Designing a minibinder for a Faecousia MerR family regulator

A phenylalanine juts from a helix at one end of this binding site, beside the edge of a β-strand. The target is a MerR family transcriptional regulator from Faecousia, possibly just one domain of it, and the binder has 72 residues.

Target sequence: MSERITLAQLAAISMLTERTLRSYLKRGLLAGEKTPGGWRFTAEQTAAFLALPQVCSASNARRNAVAEDFIQRRMDTTGQLCAVLDLPVAAAELCRTVAALAAEHGVTMAFSGDAALSRVTLRGPAQDVLAALQALSVYFPGKSCRISG

Starting binder: GYLIFYFRIYDENGKPINFLPAYIIAKYDEDDDEDNKIIRKVLKFLLEVAENIKKELKKKGIKVKYEIIERR

Nothing here comes from experiment: all structures and binding effects are computed predictions.

That phenylalanine is the target's F70. The binder's second strand pairs with the neighboring target strand at C82 and V84, while a binder helix covers the target's L81, L130, L133 and F140. Each design makes one change to the template, meaning the best binder so far.

1. The binder's I25, in the second strand, rests against the target's F70 and I71 and forms a backbone hydrogen bond with C82. Is the binder predicted to become less sticky with I25->H? No, stickier, and this becomes the template. Histidine keeps those interactions and also packs against C82, so its flat ring may fit this spot more closely. The binder's Y2 loses a hydrogen bond to the F70 backbone.

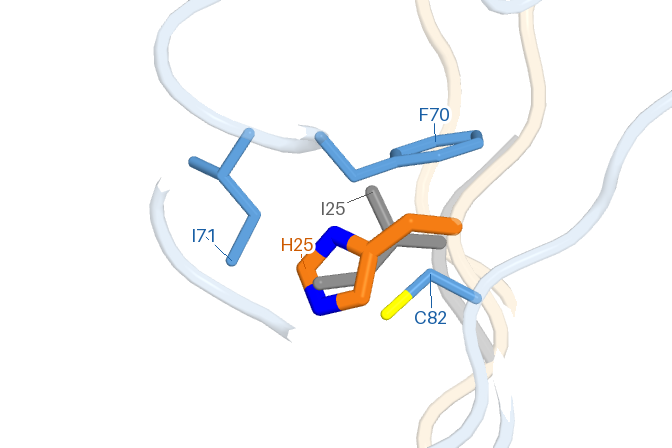
I25->H beside the target's F70, I71 and C82, with the old side chain gray, the new one orange and target residues blue. The close-ups each come from a single predicted structure, whose polar contacts are dashed; the text goes by what most predictions agree on, which may be fewer bonds.

2. The binder's Y23 pairs with the target's V84 through the backbone. Is predicted binding worse or better with Y23->E? Worse. The pairing survives, but the binder's Y2 loses hold of the target's T77. Glutamate favors strands less than tyrosine does, which may unsettle this edge.

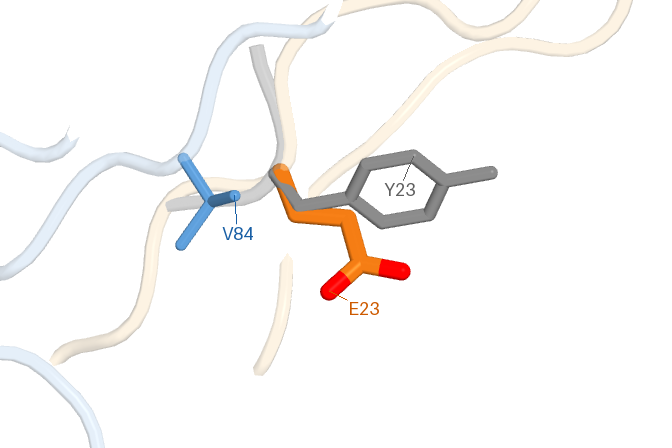
Y23->E next to the target's V84.

3. Further along the strand, the binder's K27 lies against the target's T77. Tighter or looser modelled binding after K27->Q? Much looser. Glutamine touches F70, R73 and T77 and hydrogen-bonds to R73, but the binder's Y2 loses F70 and T77. The new contacts seem to come at the tyrosine's expense.

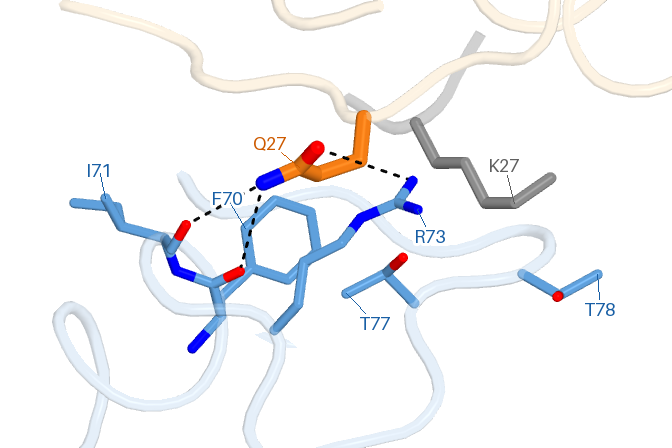
K27->Q among the target's F70, R73 and T77.

4. K27->R keeps the positive charge of the binder lysine that touches the target's T77. How does it alter the predicted interaction? It greatly diminishes it. Arginine hydrogen-bonds to the I71 backbone but brings its charge close to the target's R73. The binder's Y2 again loses contacts, suggesting that both replacements disturb its seat.

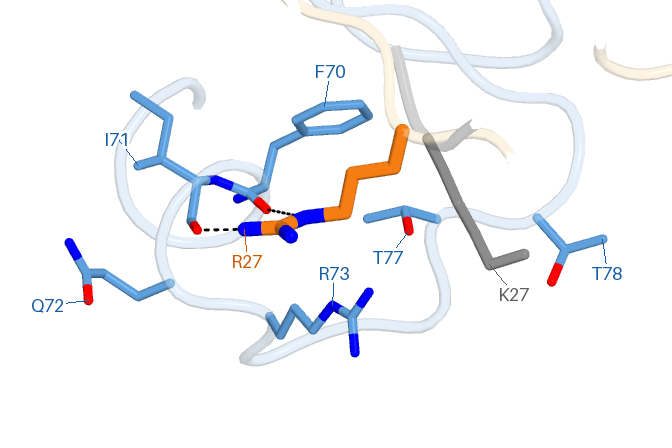
K27->R near the target's I71, R73 and T77.

5. The binder's K60, late in the helix, only grazes the target's K143 in the template. Does K60->L make the modelled binder less sticky? Yes, less sticky. Leucine finds no lasting partner, and the binder's H25 stops packing against C82. A greasy side chain probably suits this apparently exposed position poorly.

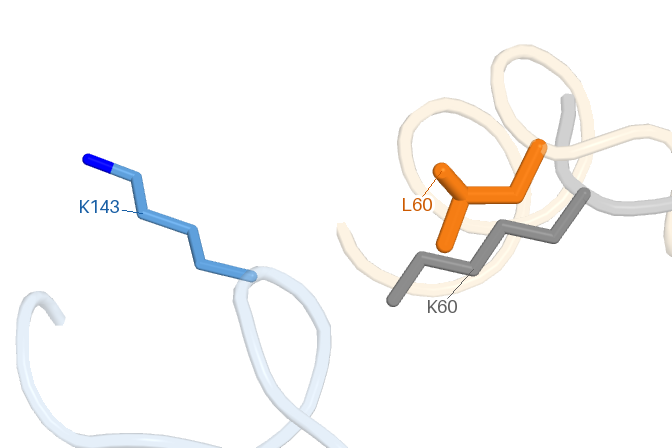
K60->L near the target's K143.

6. The binder's helix residue I53 brushes the target's P141. Is binding expected to be worse or better with I53->M? Worse. Methionine makes fuller contact with P141, and the binder's E56 reaches G142, although H25 loses its packing against C82. Isoleucine may matter more for supporting the binder's own fold than for touching the target.

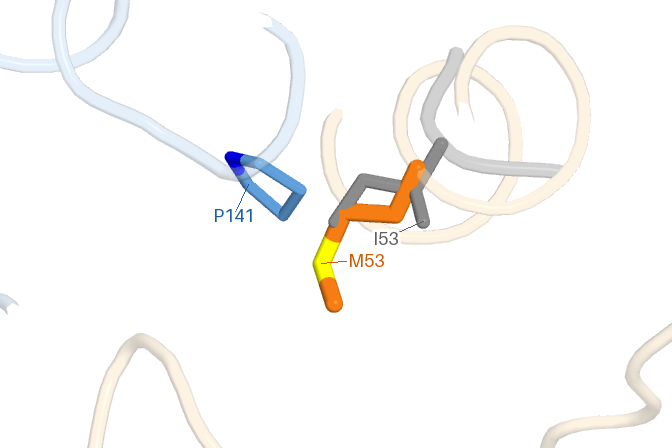
I53->M beside the target's P141.

7. The binder's V42 points from the helix onto the target's L81. Tighter or looser predicted binding after V42->Y? Far looser, and the binder can no longer be placed reliably. Tyrosine is probably too large for a space that valine fills.

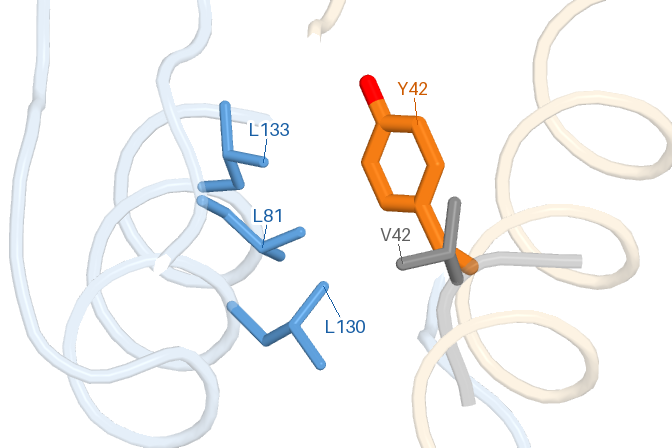
V42->Y with the target's L81, L130 and L133.

8. The binder's strand residue I24 nestles against the target's L81 and L133. What does I24->W do to the computed interaction? It diminishes it sharply, leaving no trustworthy arrangement of the complex. Tryptophan is hydrophobic too, but its double ring likely overfills the space between strand and helix.

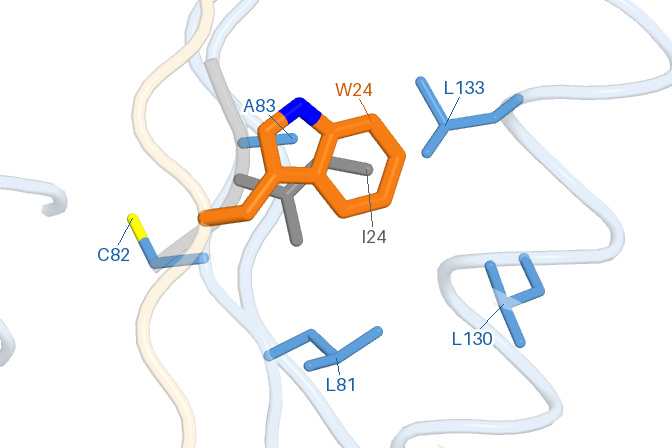
I24->W with the target's L81, A83, L130 and L133.

9. The binder's K60 makes only glancing contact with the target's K143. With K60->Q, is the binder predicted to be less sticky? No, about equally sticky, and the template keeps lysine. Like leucine, glutamine has no steady partner. The difference between them suggests that polarity matters here more than charge.

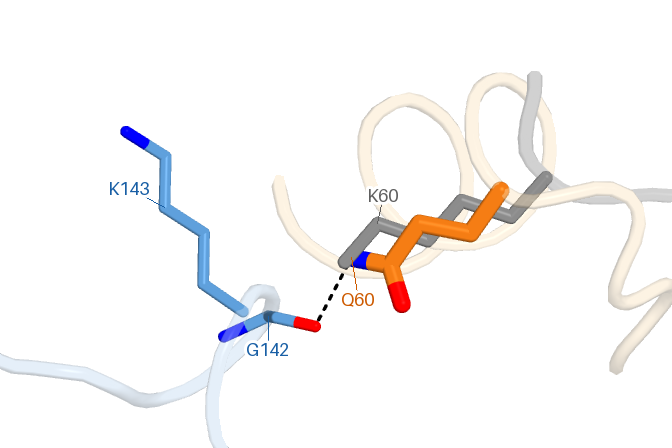
K60->Q near the target's G142 and K143.

10. The binder's Y23 holds the target's V84 by backbone hydrogen bonding. Is modelled binding worse or better with Y23->I? Neither; it is about unchanged, and tyrosine stays. The pairing persists. Isoleucine, unlike glutamate, is uncharged and at home in strands, which may be all this position needs.

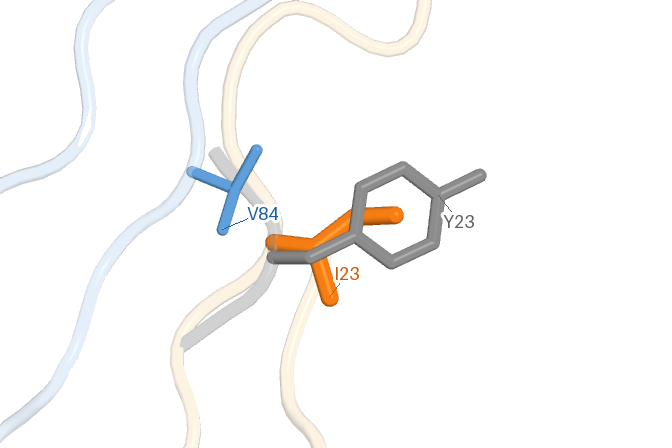
Y23->I next to the target's V84.

11. The binder's helix residue E56 has no consistent target contact in the template. Tighter or looser predicted binding after E56->D? Neither, really, so glutamate stays. Aspartate touches the target's G142, but a contact at the rim seems to add little.

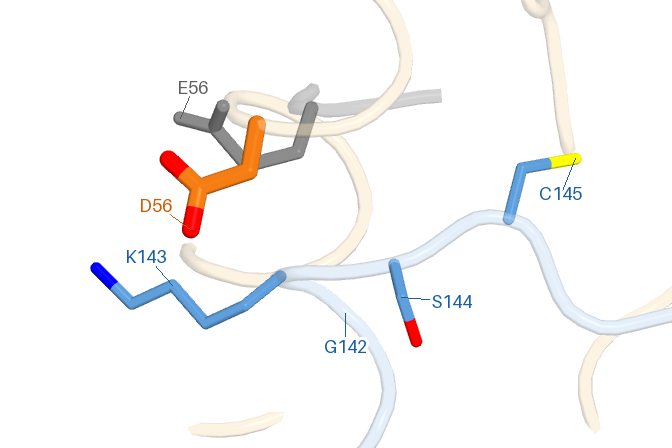
E56->D beside the target's G142, K143, S144 and C145.

12. The binder's A22, in the pairing strand, touches the target's L85. How does A22->L alter the modelled interaction? It enhances it, and the change joins the template. Leucine reaches L133 as well as L85, and the binder's L20 gains contacts with L85, F140 and P141. The larger side chain likely fills hydrophobic space that alanine leaves empty.

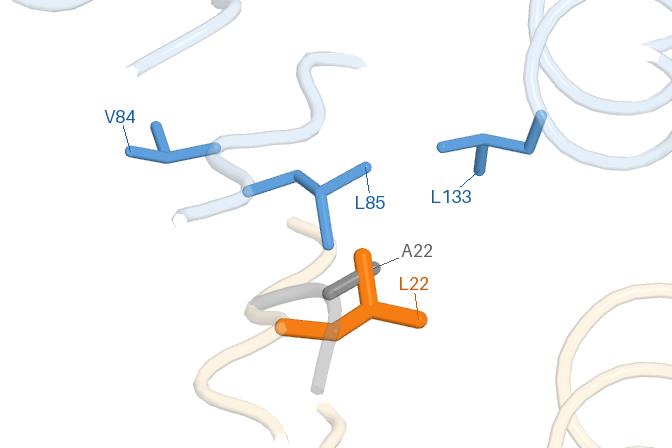
A22->L with the target's V84, L85 and L133.

13. The binder's P21 begins that strand, lying against the target's D86 and sharing a backbone hydrogen bond with it. Is the binder expected to become less sticky with P21->S? No, stickier, so serine is carried forward. Both D86 interactions remain, while the binder's F19 gains I147 and its L20 trades L85 for L87. Removing proline's rigid ring may let the preceding loop settle against the target.

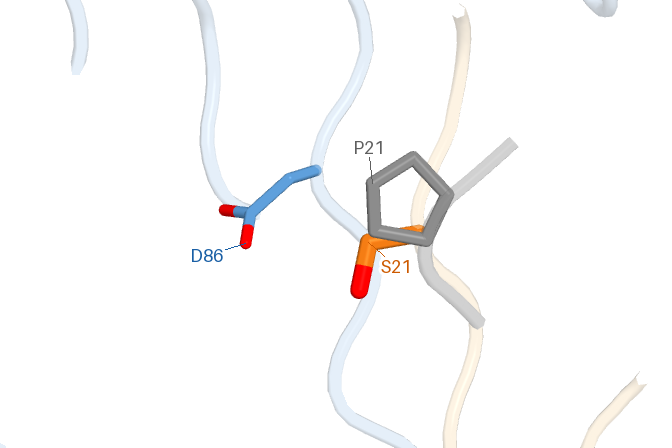
P21->S beside the target's D86.

14. The binder's S21 now provides the packing and backbone bond to the target's D86. Is predicted binding worse or better with S21->K? Much worse. Lysine forms no salt bridge with D86, and its backbone bonds to V84 instead, while the binder's L20 loses P141. The strand pairing appears to slip, perhaps because this spot needs a compact residue.

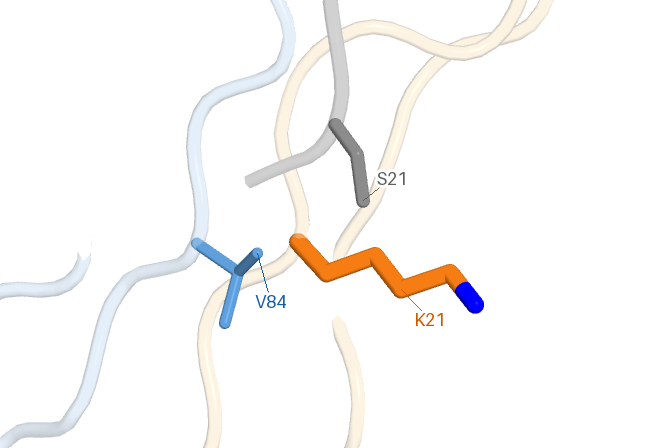
S21->K near the target's V84, with the old binder overlaid on the new pose.

15. The binder's F45 spreads from the helix across the target's L130, L133 and Q134. Tighter or looser computed binding after F45->V? Far looser, with no dependable placement of the binder. Valine presumably cannot span this surface and leaves a hole in the hydrophobic core of the interface.

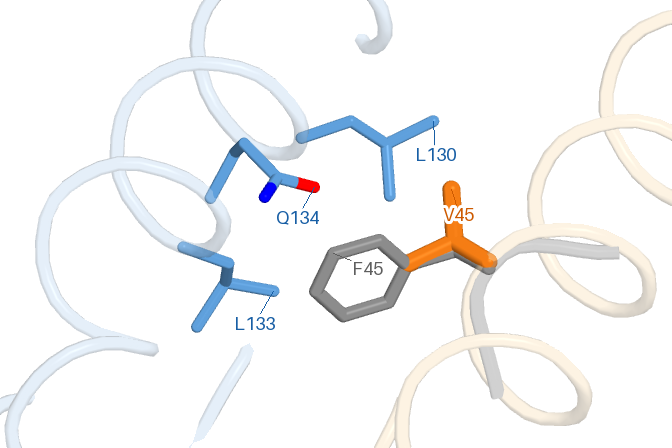
F45->V with the target's L130, L133 and Q134, the variant overlaid on the earlier design's pose.

16. The binder's H25 contacts the target's F70, I71 and C82 and pairs with the C82 backbone. What does H25->P do to the predicted interaction? It diminishes it. The binder shifts, and proline touches F70 and T77 without bonding to C82. Proline has no backbone NH to donate, which likely breaks the pairing here.

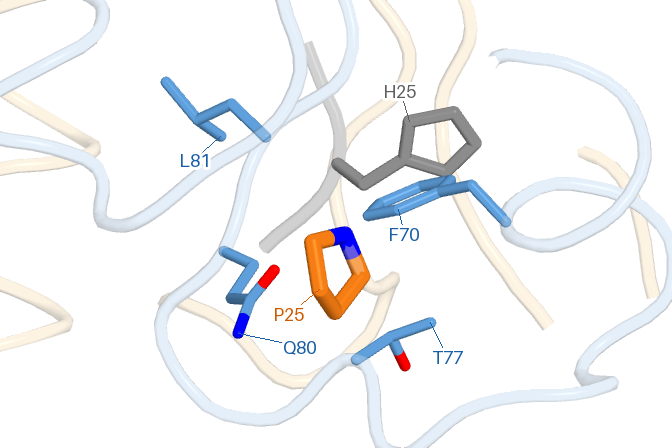
H25->P with the target's F70, T77, Q80 and L81, the old binder overlaid on the new pose.

17. The binder's strand residue A26 sits in light contact with the target's F70, Q80 and L81. Does A26->H make the modelled binder less sticky? Yes, much less. The binder moves, histidine keeps no regular target contact, and the binder's Y2 loses F70, R73 and its hydrogen bond to T77. Alanine's light contacts may mark a tight space with no room for a ring.

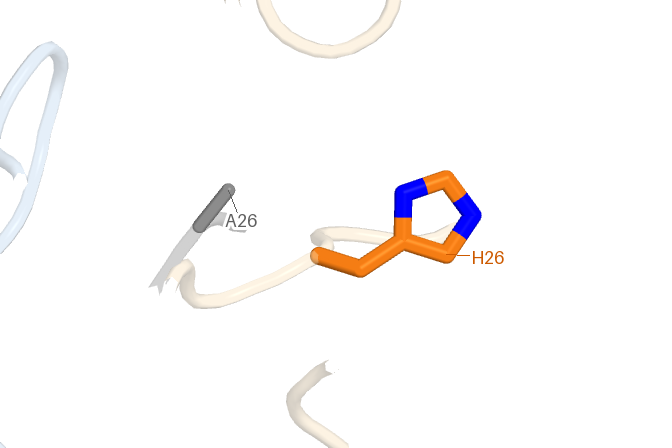
A26->H with the old binder overlaid on the new pose and no target residue close enough to draw.

18. The binder's I53 just skims the target's P141. Is binding predicted to be worse or better with I53->N? Far worse. Asparagine touches G142, but the binder shifts and its Y2 loses F70, R73 and the T77 hydrogen bond. With methionine also unfavorable, this position seems to need isoleucine's shape as well as its hydrophobicity.

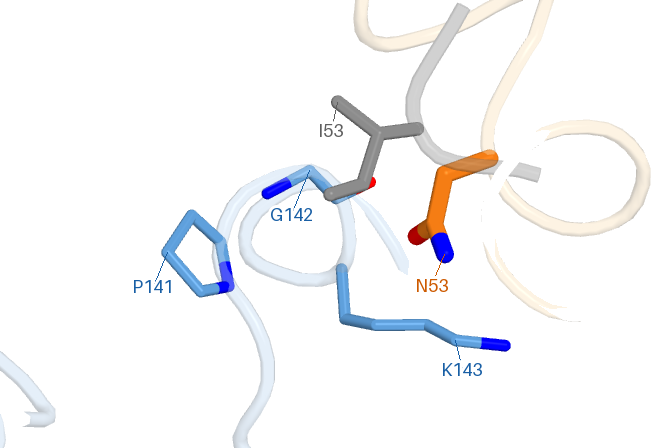
I53->N near the target's P141, G142 and K143.

19. The binder's H25 lies against the target's F70, I71 and C82, with a backbone bond to C82. Tighter or looser predicted binding after H25->I? Looser. Isoleucine keeps the bond and the F70 and I71 contacts but gives up packing against C82, and the binder's F19 loses I147. Histidine's apparently closer fit still counts with the neighboring changes in place.

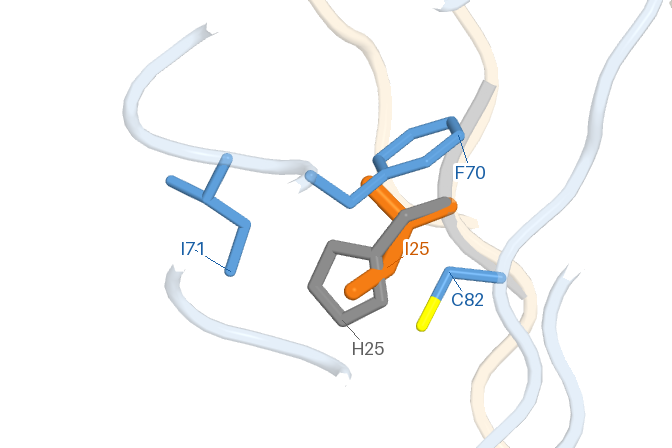
H25->I beside the target's F70, I71 and C82.

The best binder overall is design 13, which carries P21->S/A22->L/I25->H. It is predicted to bind far better than the starting binder, and its interface is modelled with confidence.

Final binder: GYLIFYFRIYDENGKPINFLSLYIHAKYDEDDDEDNKIIRKVLKFLLEVAENIKKELKKKGIKVKYEIIERR

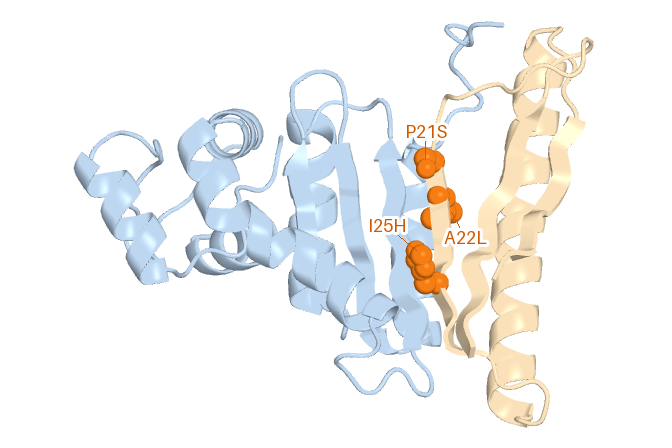
The whole final complex, with the target pale blue, the binder pale orange and the changed side chains as orange spheres.

For this target, the predictions favor a binder strand whose backbone at positions 21, 23 and 25 pairs with the target's D86, V84 and C82. Serine is favored at 21, an uncharged strand-forming residue at 23 and histidine at 25. Lysine at 21, glutamate at 23 and proline at 25 all weaken modelled binding.

They also favor hydrophobic side chains sized to their spaces. The binder's L22, I24, V42 and F45 cover the target's L81, L85, L130 and L133, with F19 and L20 extending the cover around P141. Position 22 benefits from leucine and 45 appears to need a large side chain, whereas bulky rings at 24, 26 and 42 are best avoided.

At the edges, the predictions favor keeping the binder's K27 and leaving its Y2 settled against the target's F70, R73 and T77. Position 53 does best as isoleucine, 56 accepts either acidic residue, and 60 prefers a polar side chain. An extra contact at these edges is no sign by itself of better predicted binding.